The target is a pentacotripeptide-repeat region of PRORP domain-containing protein from Mesangiospermae.

Target sequence: MVEKVVGLYSEHGKVEEMEELLSTVVESGQAVTVLSRVNSGIIRMYATLNRLDDVEYSVGRMLKQGLSFRCADDVEKVICCYFRVEAYDRLDLFLEHIKRSHKLTKSTYDSLVAGYGRAGLSQRLDTVIKDMELAGVR

Starting minibinder: MSEEEKEEEKRREEIKKRLLKEAKKLLEKVKEAKETGNEEEAKEVKRKLKRLLFFIEIMFPDAVEEVEELKKELEEVN

The two are predicted to dock like this:
Amino acid sequence: MVEKVVGLYSEHGKVEEMEELLSTVVESGQAVTVLSRVNSGIIRMYATLNRLDDVEYSVGRMLKQGLSFRCADDVEKVICCYFRVEAYDRLDLFLEHIKRSHKLTKSTYDSLVAGYGRAGLSQRLDTVIKDMELAGVR
Amino acid sequence: MSEEEKEEEKRREEIKKRLLKEAKKLLEKVKEAKETGNEEEAKEVKRKLKRLLFFIEIMFPDAVEEVEELKKELEEVN
Repeated sequence: MVEKVVGLYSEHGKVEEMEELLSTVVESGQAVTVLSRVNSGIIRMYATLNRLDDVEYSVGRMLKQGLSFRCADDVEKVICCYFRVEAYDRLDLFLEHIKRSHKLTKSTYDSLVAGYGRAGLSQRLDTVIKDMELAGVR
Repeated sequence: MSEEEKEEEKRREEIKKRLLKEAKKLLEKVKEAKETGNEEEAKEVKRKLKRLLFFIEIMFPDAVEEVEELKKELEEVN
């Protein structure tokens, strides 16, 4: 039920409703899985809306709640938002920060390689490829 | 510290300074919007500034003192 409501709000850009839902979940002390799903929905919604400021705020809020990203797809949605907005310095900070607590997957590295390649950012592309090799990701 | 680590830290410090400078610029924009009676712009710029300050605080724990000073200045603009 929560997942369907989150999906509907995200699809229709119901920003206030999603933020109210998160507040309700936090105040009621709902299970970590419910909190994690609502945070994921909010992050994905803001990423779809190209609202990078709100994406970053929502990620930071989630991390302060003691949660991590549910799946690589959520990380990749955030990365795509960085590329759409062309905020590469901030993307560098985001990646450095989340790598402290997350091991990036092959699919996430593939997304970075593709994005940097399309943007013509050869130095960042070389750095990502080196990072993949050091991390042992194939 | 390796050479790569020194270069990353230098670049990271440059980004921090630029973000703090942007935060100060947004604070001035809030003040200007308030002075000209543009309450809707003041509200939107204030929202953006609060979000940027939160980002800086998370990414740069060593900037917390400067972030708190900017937050206090923002509260005084009310």

All complexes here are computed models, so the binding outcomes are predictions rather than measurements.

## Mutant 1: L52R/M59V

On the binder's second helix, L52 grazes target R90, and M59 rests against target L93 and H97. With both substitutions, predicted binding is much stronger. R52 forms a salt bridge with target D53, despite lying near target R90, while the smaller V59 keeps the H97 contact. The new charge pair plausibly helps, though neither substitution is tested alone. This becomes the running best.

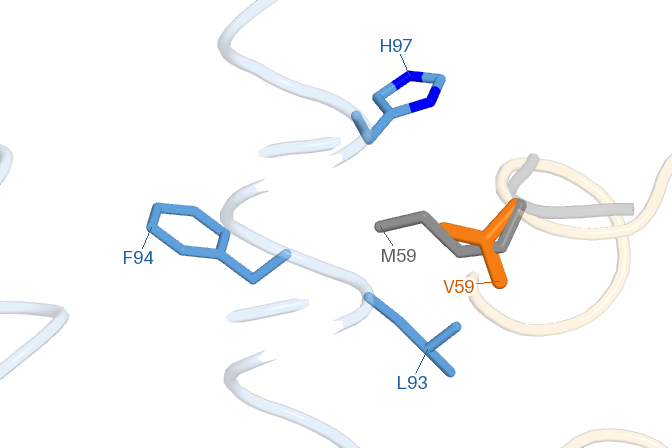
M59V beside target L93, F94 and H97, with the old side chain gray, the new one orange and target residues blue. These views use one predicted model apiece and draw its polar contacts as dashes; the text counts only contacts that most of the models share.

## Mutant 2: E4L/L19F/F60V

In the first helix, E4 brushes target K130 and L19 lies against target R90, while the loop residue F60 contacts target L93. Predicted binding is reduced. The pose shifts, with L4 reaching target L134, F19 meeting target D89, R90 and L93, and V60 hardly reaching L93. Redistributing bulk around L93 may seat the binder less well.

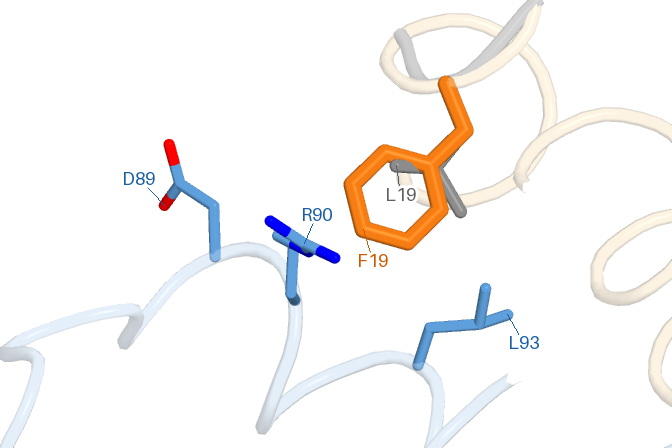
L19F near target D89, R90 and L93, with the old binder overlaid on the new pose.

## Mutant 3: E4R/L19F/R52H

E4 lightly touches target K130, L19 contacts target R90, and R52 pairs with target D53. Predicted affinity is far lower. The binder cannot be placed reliably, so there are no contacts to explain the result. Histidine is short and mostly neutral, making loss of the D53 bridge one suspect.

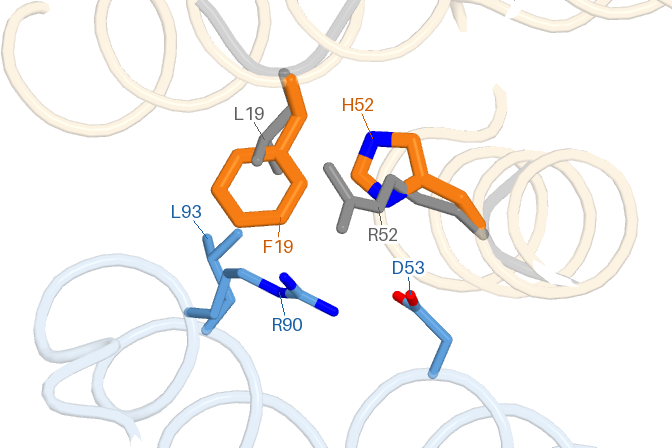
L19F and R52H overlaid on the earlier pose, near target D53, R90 and L93.

## Mutant 4: L19E

Binder L19 leans on target R90. Putting glutamate there is predicted to be deleterious. The new side chain forms no salt bridge with R90 and instead touches target L93 in a shifted pose, where binder I15 loses target D89. Leucine may suit the nonpolar stem of R90, so a nearby arginine does not automatically call for an acid.

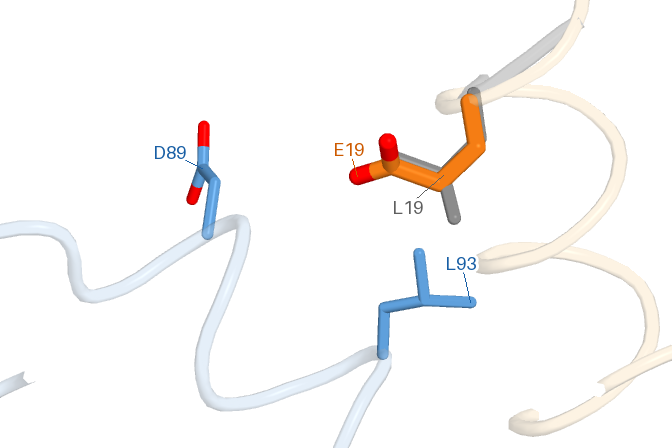
L19E near target D89 and L93, with the old binder overlaid on the new pose.

## Mutant 5: L19A/K48Q/F54M

L19 contacts target R90, K48 touches target D53, and F54 spreads over target Y57, G60, R61 and K64. Predicted binding is essentially unchanged. In a shifted pose, A19 meets target L93, Q48 only skims D53, and M54 keeps all of phenylalanine's partners except R61. A new salt bridge from binder R11 to target D131 may offset the losses. The running best stays.

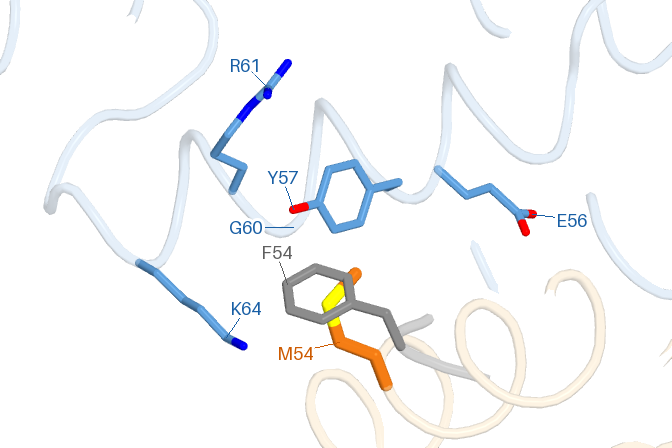
F54M with target Y57, G60, R61 and K64.

## Mutant 6: R52A/F54Y/V59I

R52 bridges to target D53, F54 covers the patch around target Y57, and V59 touches target H97. This combination is expected to hurt badly, and it yields no trustworthy pose. Alanine cannot keep the salt bridge, which is a plausible cause, but the extra bulk at 54 and 59 could also contribute.

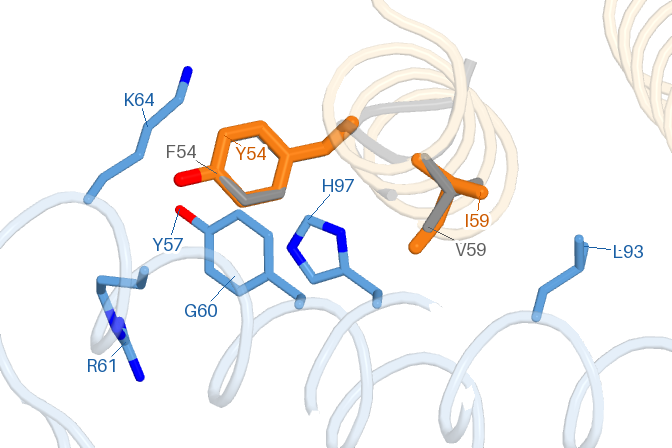
F54Y and V59I with target Y57, G60, K64, L93 and H97.

## Mutant 7: F55Y/I58D/F60I

F55 sits against target E56, I58 against target G60, K64 and H97, and F60 against target L93. Predicted binding is improved. D58 now forms a salt bridge with K64, Y55 and I60 keep the old partners, and binder V59 gains L93. Matching the lysine with an acid is an attractive explanation, although the credit cannot be divided. All three substitutions join the running best.

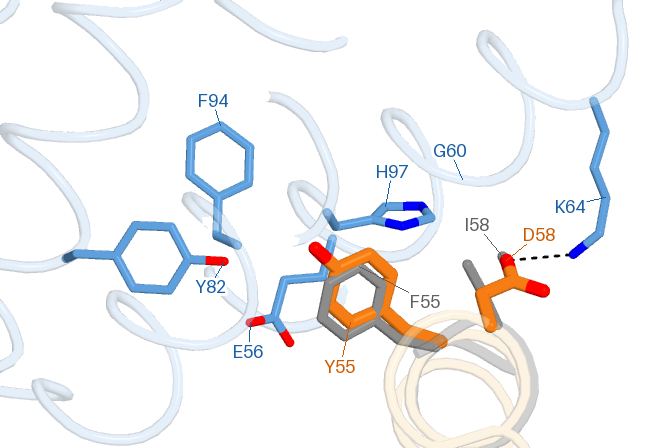
I58D and F55Y with target E56, G60, K64 and H97.

## Mutant 8: V59L

V59 now touches target L93 and H97. With leucine, predicted affinity is lower. L59 reaches the same two residues, but contacts change elsewhere, with binder R51 and R52 fitting less closely against target D54 and D53, respectively. The longer side chain may nudge the second helix out of its preferred position.

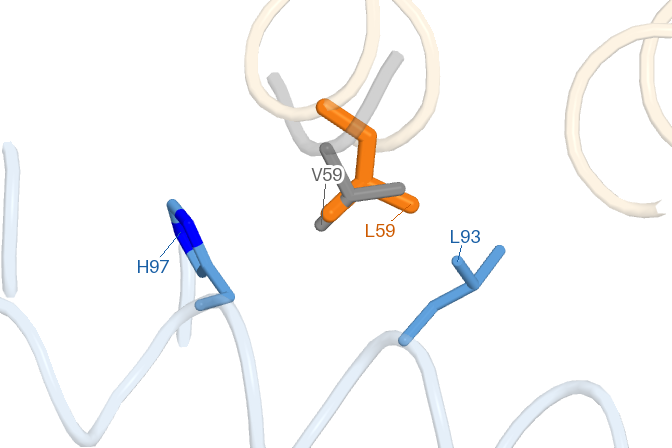
V59L beside target L93 and H97.

## Mutant 9: K48R

In the running best, K48 makes only glancing contact with target D53. Arginine is predicted to be beneficial. R48 forms a salt bridge with D53, joining binder R52, and farther away binder E4 pairs with target K130. Since the charge is the same, the gain probably comes from arginine's longer reach and broad hydrogen-bonding guanidinium group. K48R is carried forward.

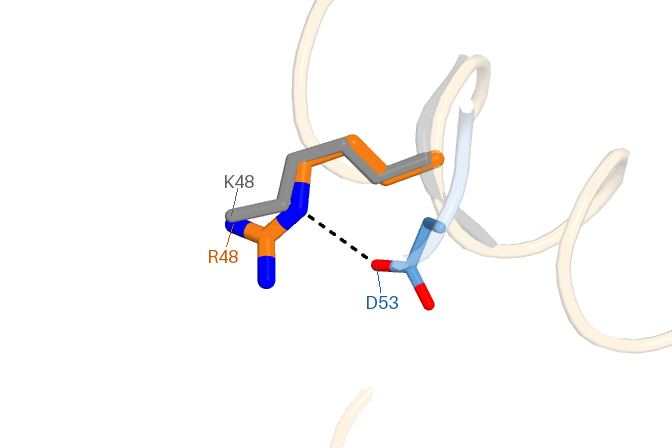
K48R beside target D53.

## Mutant 10: K50R

K50 is also on the second helix but has no persistent target contact. The substitution is predicted to be neutral. R50 finds no partner either, suggesting that arginine's extra reach matters only with something to reach. It is not kept.

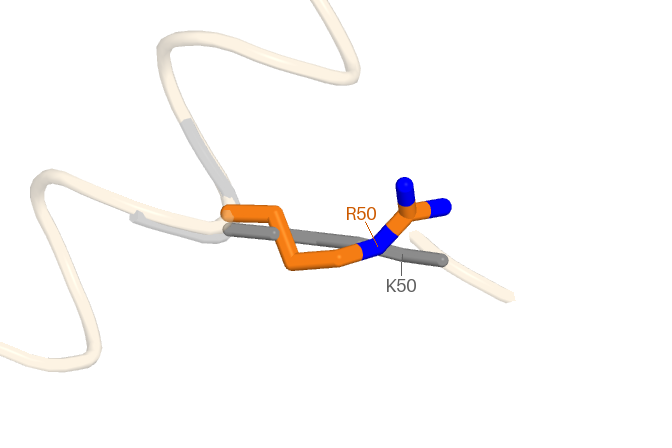
K50R, with no target residue close enough to draw.

## Mutant 11: R11K/L19E/R51H

R11 bridges to target D92 and E96, and L19 contacts target R90. Binder R51 pairs with target E19 and D54, hydrogen-bonds to target Y46 and lies against target Y57. Predicted binding is much weaker. K11 has no stable contact, binder E19 stays against R90, and H51 retains only Y57 and a hydrogen bond to D54. Losing salt bridges on both helices is the likely cost, though L19E was also unfavorable alone.

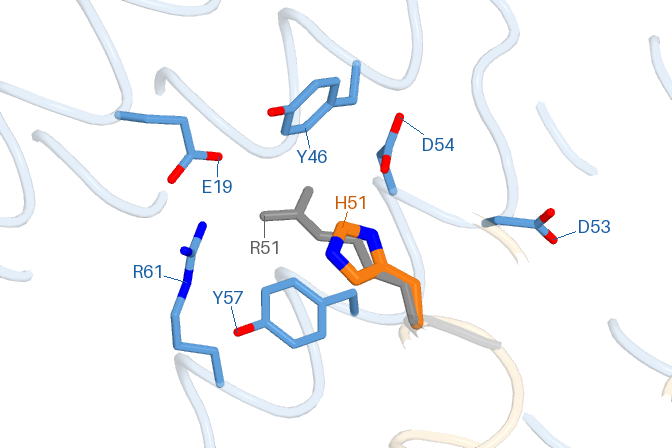
R51H with target E19, Y46, D54 and Y57.

## Mutant 12: I15W/R47F

I15 nestles against target D89 and L93, while R47 pairs with target D54 close to the like-charged target R51. Predicted affinity is sharply lower. W15 contacts target D92 and L93, F47 scarcely reaches D54, and binder L19 loses target R90. The lost salt bridge, the bulky tryptophan or both may be responsible.

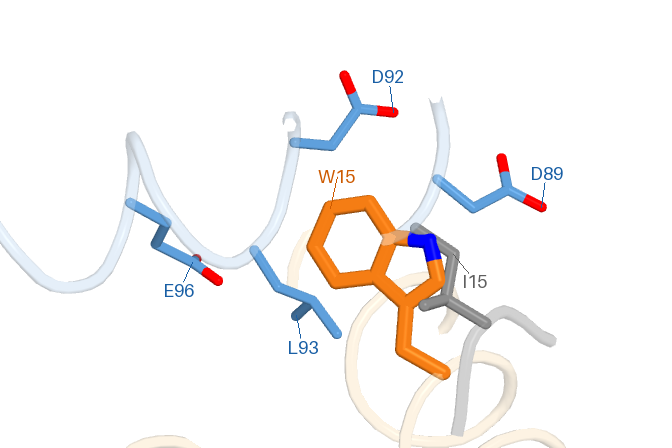
I15W among target D89, D92, L93 and E96.

## Mutant 13: Y55R

Y55 lies over target E56 and G60. Arginine here is expected to hurt. R55 still touches E56 and hydrogen-bonds to target H97, but it forms no salt bridge and gives up G60, while binder R51 loses its hydrogen bond to target Y46. A ring probably covers the surface at the glycine better than a flexible charged chain.

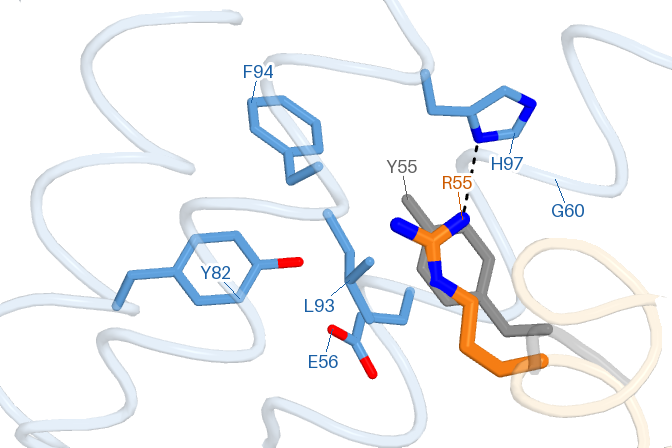
Y55R with target E56, G60, Y82 and H97.

## Mutant 14: N38D/F54I

N38 sits in a loop with no regular target partner, and F54 covers target Y57, G60 and K64. Predicted binding is about the same. D38 remains unengaged and I54 keeps only Y57, which suggests that this contact may be enough at position 54. Neither substitution is retained.

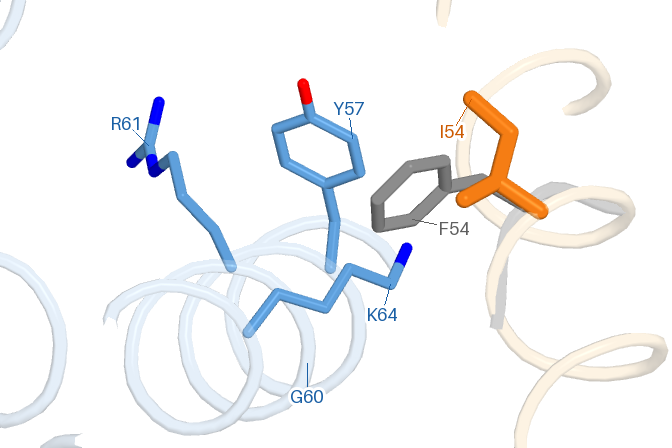
F54I with target Y57, G60, R61 and K64.

## Mutant 15: E8Q/R12K/R52E

E8 sits near the like-charged target E96, R12 just brushes that residue, and R52 pairs with target D53. Predicted binding is greatly reduced. Q8 disengages, K12 bridges to E96, and E52 trades D53 for a salt bridge with target R90 while approaching the acidic target E56. Binder V59 and I60 both lose target L93. The new charge pairs apparently cannot make up for the repulsion and lost contacts.

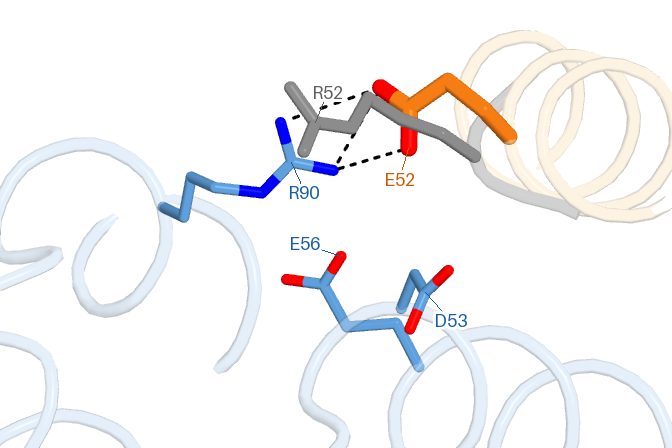
R52E among target D53, E56 and R90.

## Mutant 16: E41K

E41, on the second helix, makes no lasting contact with the target. Reversing its charge leaves predicted binding effectively unchanged. K41 has no partner either, so the position probably lies too far from the interface to matter. The running best stands.

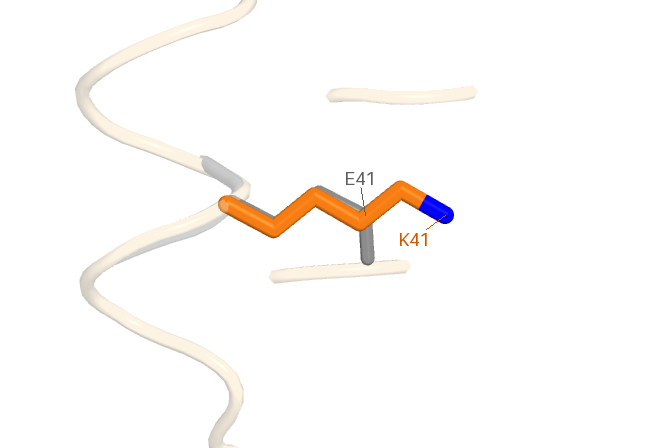
E41K, with no target residue near enough to show.

## The final design

The best design overall is mutant 9, which carries K48R/L52R/F55Y/I58D/M59V/F60I. Its predicted binding is far stronger than the starting design's, and its interface is modeled with confidence.

Final sequence: MSEEEKEEEKRREEIKKRLLKEAKKLLEKVKEAKETGNEEEAKEVKRRLKRRLFYIEDVIPDAVEEVEELKKELEEVN

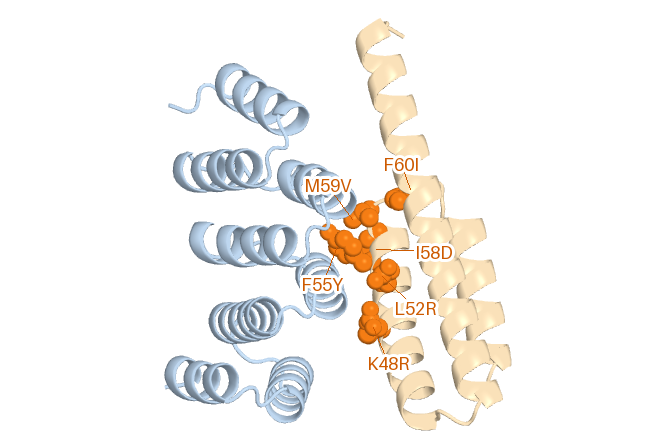
The final complex, with the target pale blue, the binder pale orange and the side chains that differ from the start as orange spheres.

The predictions favor arginines facing the target's acidic residues. On the second helix, R48 and R52 share target D53, and R47 and R51 share target D54, with binder R51 also reaching target E19, Y46 and Y57. On the first helix, R11 pairs with target D92 and E96, and R18 with target D89. Of these arginines, only R48 is tested in isolation. An acid at binder position 58 complements target K64.

Around target R90, L93 and H97, the models favor modest aliphatic side chains: binder I15, L19, V59 and I60. Position 55 appears to prefer an aromatic ring, while 54 tolerates methionine or isoleucine in the combinations tried.

The predictions argue against glutamate at 19, arginine at 55 and leucine at 59, and show nothing gained at the noncontacting positions 41 and 50. Above all, they favor keeping the bridging arginines, since every large predicted loss comes from a combination that removes at least one.